# A nanobody against a RelE/ParE family toxin

The target is a RelE/ParE family toxin from a type II toxin-antitoxin system of Bacteroidota.

Target sequence: MELKIFWSQLAEDQLIDIFQAGVKIAKKIVTDIVDKTIDIDKNPKIGQTEELLKDRKQEFRYLVSSNYKIIYYINLETQRIVIANVFDTRQNPEKLSETK

Starting nanobody (VHH): QVQLQESGGGLVQPGGSLRLSCAASGTSISSNMMGWYRQAPGKERELVASILVSGFPIYAESVEGRFTISRDNVKNTLYLQMNSLKPEDTAMYYCRDINDGSWGQGTQVTVSS

The site combines a strand, Lys4 to Trp7, with a helical surface where hydrophobic Ile16, Phe19, Val30, Val34 and Ile38 lie among charged residues such as Glu12, Lys27 and Asp35. Numbering is sequential along each chain and follows no antibody scheme. All structures and binding changes here are computed predictions, not experimental observations. Each candidate is built on the best design so far.

## The strand and helices opposite CDR3 and CDR2

The first replacement is Asp100→Thr in CDR3, where the aspartate forms a salt bridge with target Lys4 but sits near the like charge of target Glu2. With this change, the binder is predicted to bind about equally well. Threonine rests against Lys4, and binder Ser54 gains hydrogen bonding to target Glu12. The lost attraction and relieved repulsion may cancel. Asp100 stays.

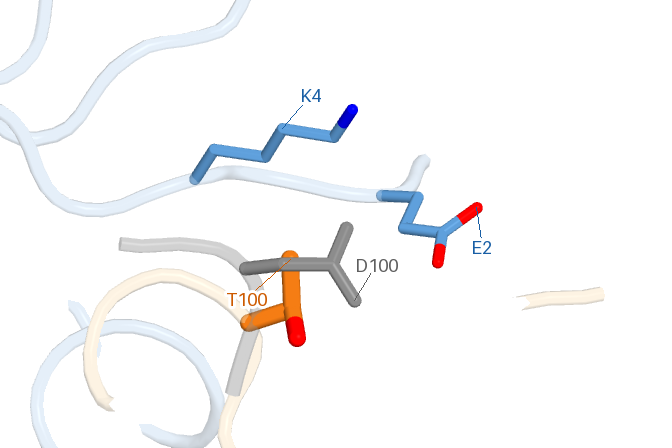
Asp100→Thr, with the old side chain gray, the new one orange, and target Glu2 and Lys4 blue. Only one of the repeated predictions is pictured each time, with dashes for its possible hydrogen bonds; the text counts only contacts that most of the models share.

Ser54→Leu enlarges a CDR2 residue that only grazes target Glu12 and Ile16. It should make predicted binding far weaker. The complex cannot be modelled reliably, but a bulky nonpolar group may fit poorly beside the glutamate.

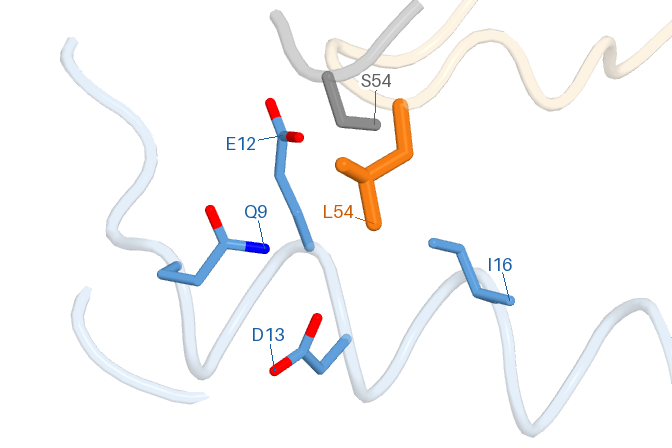
Ser54→Leu with target Gln9, Glu12, Asp13 and Ile16.

Gly101→Lys alters a CDR3 residue in marginal contact with target Asp41. The computed consequence is a loss of affinity, with no dependable binding geometry. Despite the nearby acid, the loop may need glycine's small size or backbone freedom.

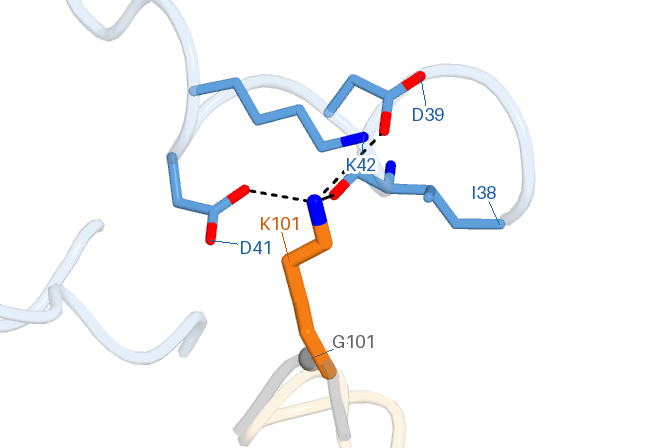
Gly101→Lys with target Ile38, Asp39, Asp41 and Lys42.

The next candidate pairs Pro57→Tyr, at the fringe of target Phe19, with Asp100→Trp, at the salt bridge to target Lys4. If both are made, binding is expected to stay about the same. Tyrosine remains peripheral, tryptophan and binder Asn99 lean on Lys4, and binder Ser54 hydrogen-bonds to target Glu12. The extra bulk seems to buy little, and neither replacement is kept.

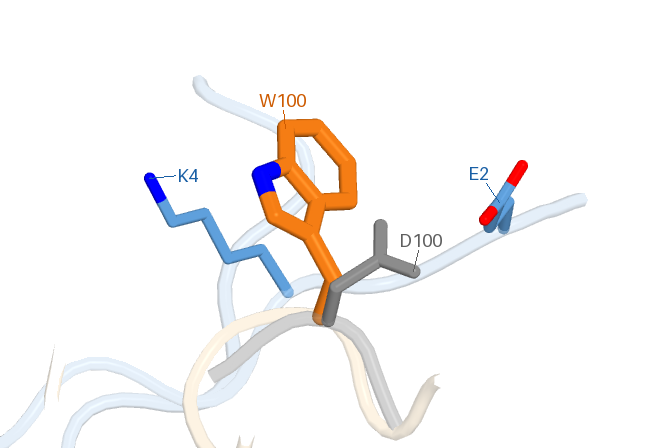
Asp100→Trp with target Glu2 and Lys4.

## Around target Ile16 and Phe19

Phe56→Leu replaces the CDR2 ring that lies across target Ile16, Phe19 and Gln20. This should weaken modelled binding. No trustworthy arrangement emerges; leucine perhaps cannot cover the patch as a flat ring does.

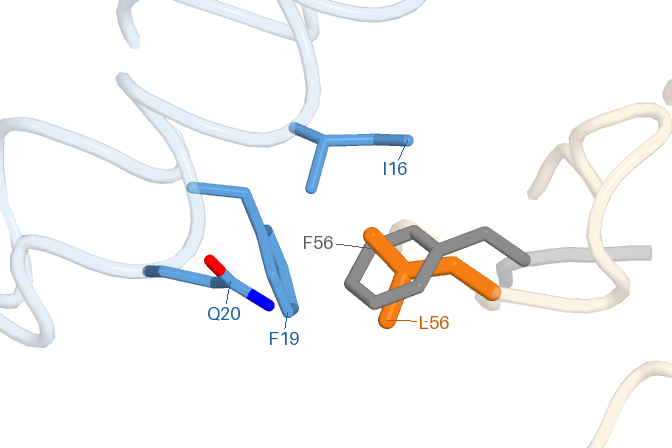
Phe56→Leu with target Ile16, Phe19 and Gln20.

Phe56→Met changes the same ring, together with Tyr59→Arg, where the tyrosine brushes target Phe19, Lys27 and Thr31. The predicted result is a large loss, and the binder's placement is uncertain. Removing aromatic surface and bringing positive charge near Lys27 could both contribute.

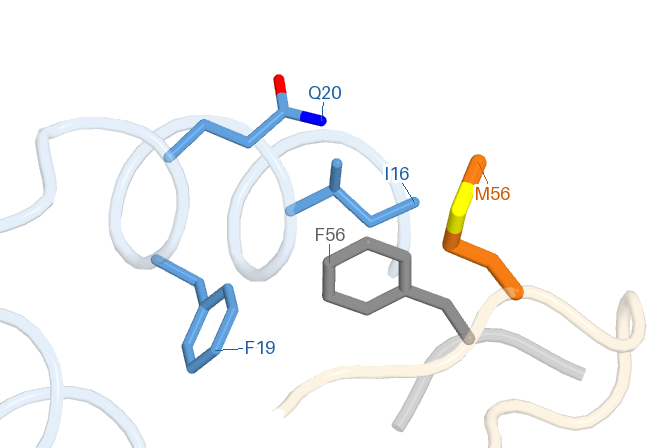
Phe56→Met with target Ile16, Phe19 and Gln20.

Leu52→Lys comes with Asp100→Trp; the leucine sits against target Glu12 and Ile16, while the aspartate pairs with target Lys4. With both, the binder is predicted to bind far worse, leaving no reliable contacts to inspect. Since Trp100 is tolerated alongside Tyr57, suspicion falls on placing lysine's charge against Ile16.

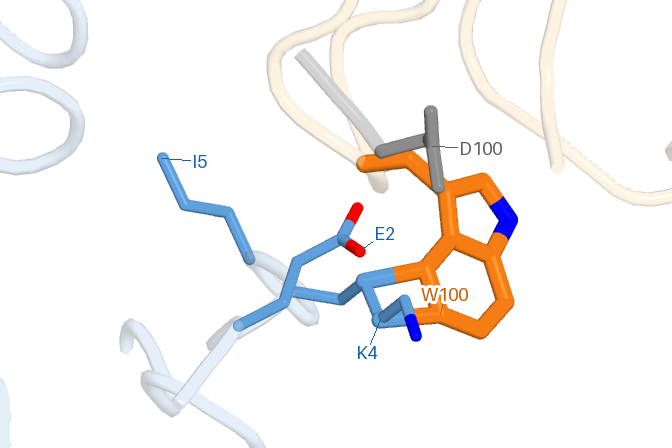
Asp100→Trp with target Glu2, Lys4 and Ile5.

Val53→Ile and Ile58→Val both alter CDR2. Val53 touches target Glu12 and hydrogen-bonds to it through the backbone, while Ile58 meets target Phe19 and Val30. Adding the pair is expected to weaken binding. The model settles on no clear complex, so crowding at 53 and lost reach at 58 both remain possible.

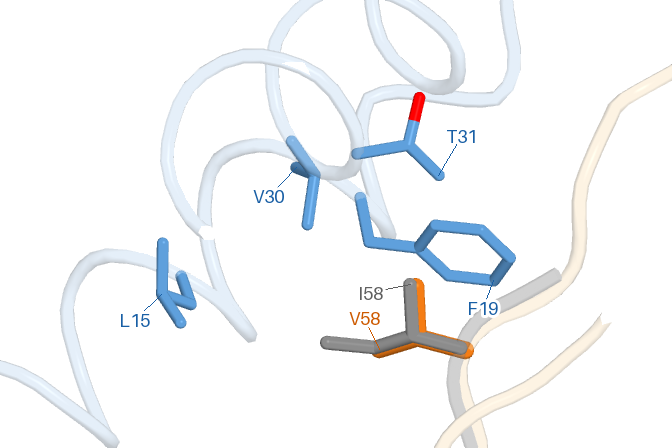
Ile58→Val with target Leu15, Phe19, Val30 and Thr31.

Phe56→Ser puts a small polar group where the ring meets target Ile16, Phe19 and Gln20. The computed effect is a loss, again without a dependable structure. As leucine also falls short, the ring itself probably matters.

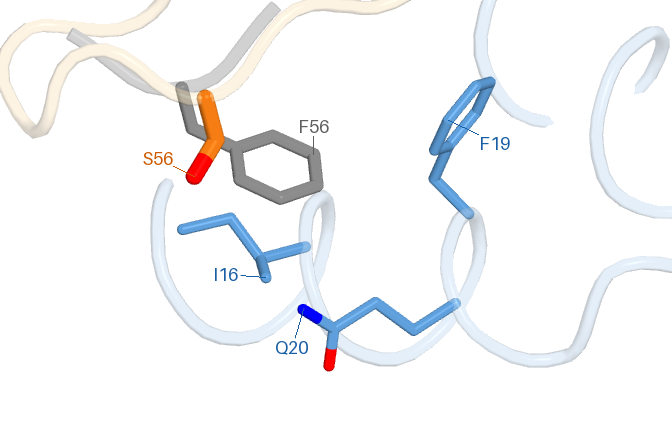
Phe56→Ser with target Ile16, Phe19 and Gln20.

## Target Trp7 and the neighbouring helices

Met33→Ile changes the CDR1 side chain lying against target Trp7. If it is made, predicted binding becomes far worse. There is no convincing pose to explain why, though branching near the backbone may fit badly where a flexible chain fits. The starting design remains the best so far.

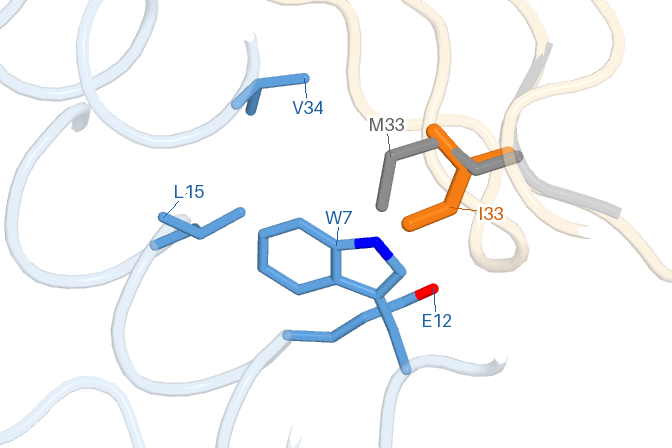
Met33→Ile with target Trp7, Glu12, Leu15 and Val34.

Ile58→Leu comes with Ile98→Phe in CDR3. Ile58 contacts target Phe19 and Val30, whereas Ile98 only skims target Ile5, Trp7 and Val34. Together they should tighten predicted binding. Leu58 keeps those contacts and adds target Leu15, while Phe98 settles against target Val34 and Ile38. Binder Tyr59 now engages Phe19, and binder Arg96 loses its packing against Ile38. Fuller hydrophobic coverage is the likely reason, though neither replacement can be credited alone. Both are carried forward.

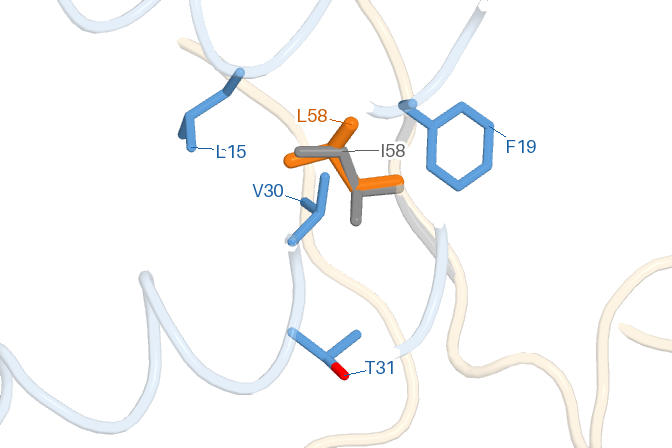
Ile58→Leu with target Leu15, Phe19, Val30 and Thr31.

## The strand edge and the surrounding loops

Asn99→Thr changes a CDR3 residue whose backbone and side chain both hydrogen-bond to the backbone of target Ile5. The predicted consequence is a gain in affinity. Threonine keeps the backbone pairing and nestles against target Lys4 and Phe6. Its preference for extended conformations may suit this strand edge, and it joins the best design so far.

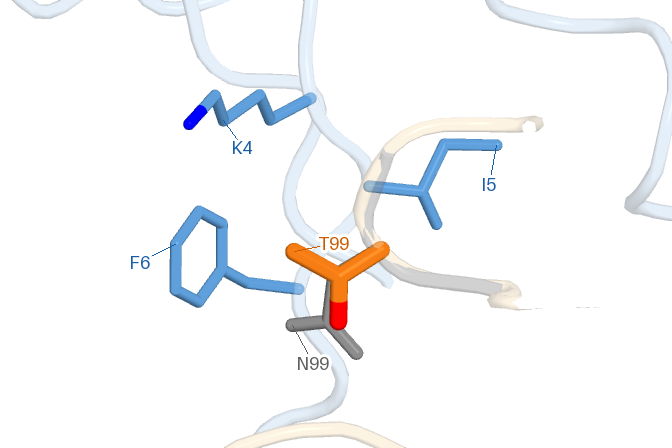
Asn99→Thr with target Lys4, Ile5 and Phe6.

Ser31→Glu adds charge at a CDR1 position with no lasting target contact. With it, the binder is expected to bind about equally well. Glutamate finds no steady partner either, which probably explains the indifference, and Ser31 stays.

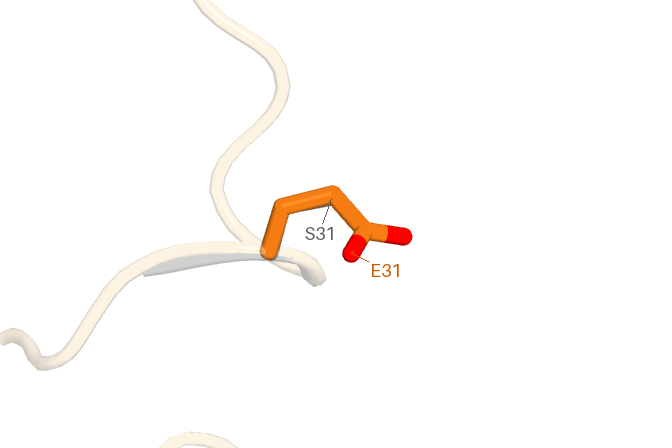
Ser31→Glu, with no target residue near enough to draw.

Tyr59→Ser and Thr99→Ile replace the ring against target Phe19 and the threonine along target Lys4, Ile5 and Phe6. Adding them should make computed binding far weaker. Both new residues make only glancing contact, the backbone bond to Ile5 disappears, and binder Leu58 leaves target Leu15. Strand and helix contacts seem to loosen together, so the blame cannot be divided.

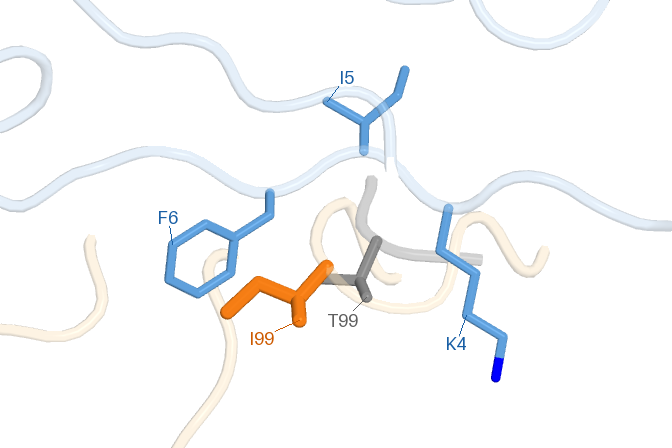
Thr99→Ile with target Lys4, Ile5 and Phe6.

Phe98→Asp exchanges the ring on target Val34 and Ile38 for a short acid. The modelled result is a loss of affinity. Aspartate scarcely reaches target Ile5 and Val34, binder Tyr37 loses its hydrogen bond to target Asp35, and binder Thr99 slips off target Lys4. A carboxylate is presumably a poor match for this nonpolar patch.

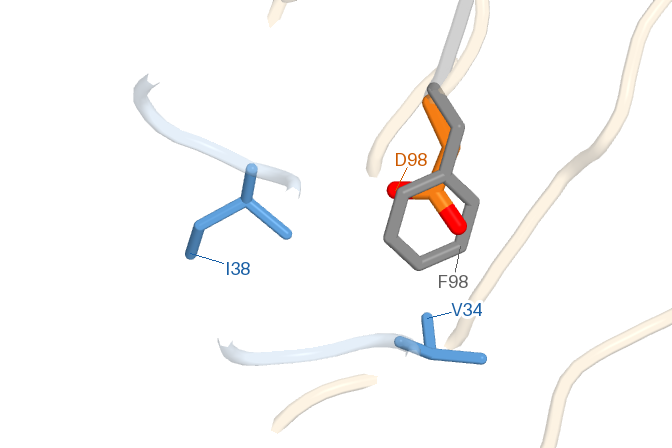
Phe98→Asp with target Val34 and Ile38.

Met33→Gln replaces a methionine that now contacts both Trp7 and Val34 on the target. If it is made, the binder is predicted to bind better. Glutamine hydrogen-bonds to Trp7, and binder Ser54 to target Glu12, although binder Leu58 loses target Leu15. Unlike isoleucine, glutamine keeps methionine's reach and flexibility while adding a polar tip, which may explain the difference. Gln33 is carried forward.

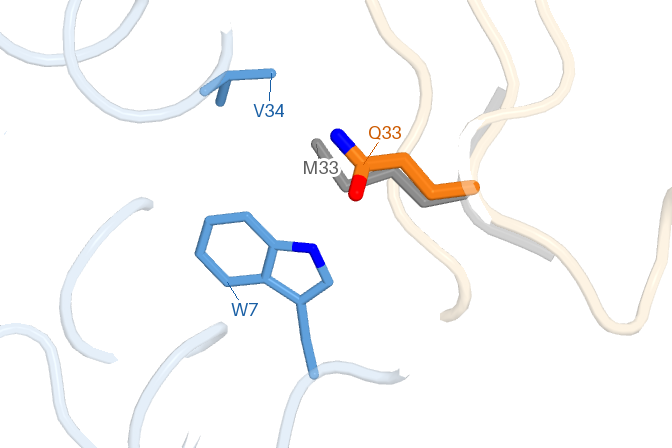
Met33→Gln with target Trp7 and Val34.

Leu58→Ile and Thr99→Ile change the leucine against target Phe19 and Val30 and the threonine paired with the target strand. The combination is expected to weaken binding greatly, and it yields no reliable complex. Both candidates containing Ile99 fare badly, hinting that threonine's hydroxyl or smaller size matters, but neither isolates it.

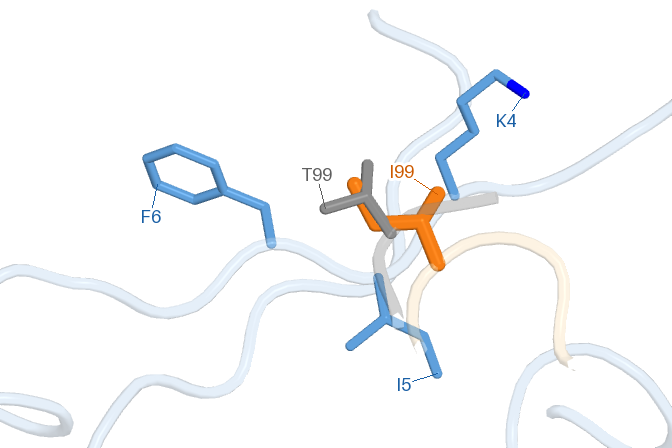
Thr99→Ile with target Lys4, Ile5 and Phe6.

## The whole interface

The best design overall carries Met33→Gln, Ile58→Leu, Ile98→Phe and Asn99→Thr. It is predicted to bind far better than the start, with moderate confidence in the modelled interface.

Final sequence: QVQLQESGGGLVQPGGSLRLSCAASGTSISSNQMGWYRQAPGKERELVASILVSGFPLYAESVEGRFTISRDNVKNTLYLQMNSLKPEDTAMYYCRDFTDGSWGQGTQVTVSS

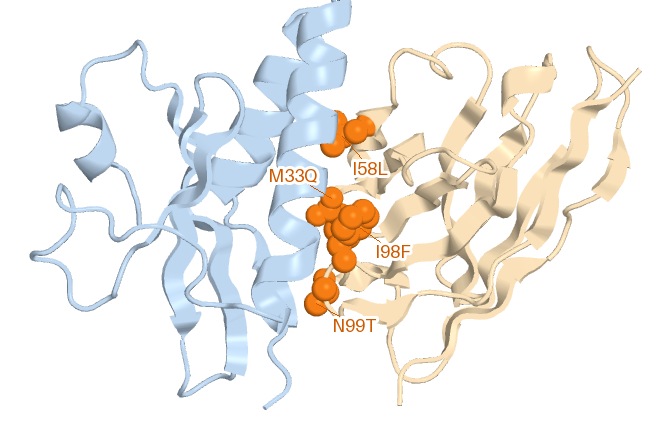
The final complex, with the target pale blue, the binder pale orange, and side chains that differ from the start as orange spheres.

The predictions favor a binder that covers the target's helices with hydrophobic side chains: Leu52 against Ile16, aromatic Phe56 and Tyr59 with Leu58 around Phe19, and Phe98 over Val34 and Ile38. At the target's strand they favor threonine at 99, paired with the Ile5 backbone, and a flexible hydrogen-bonding glutamine at 33 facing Trp7.

In the model, binder Val53 and Ser54 also hydrogen-bond to target Glu12, and binder Arg96 to the backbone of target Ile38. Framework Tyr37, Leu47, Glu61 and Glu64 contribute contacts too, though none is varied here.

Binder positions 31, 57 and 100 appear tolerant of the replacements tried. The predictions argue against isoleucine at 33, leucine at 54, losing the ring at 56, aspartate at 98 and lysine at 101. With less certainty, because they are only tried in pairs, they also disfavor lysine at 52, losing the ring at 59 and isoleucine at 99.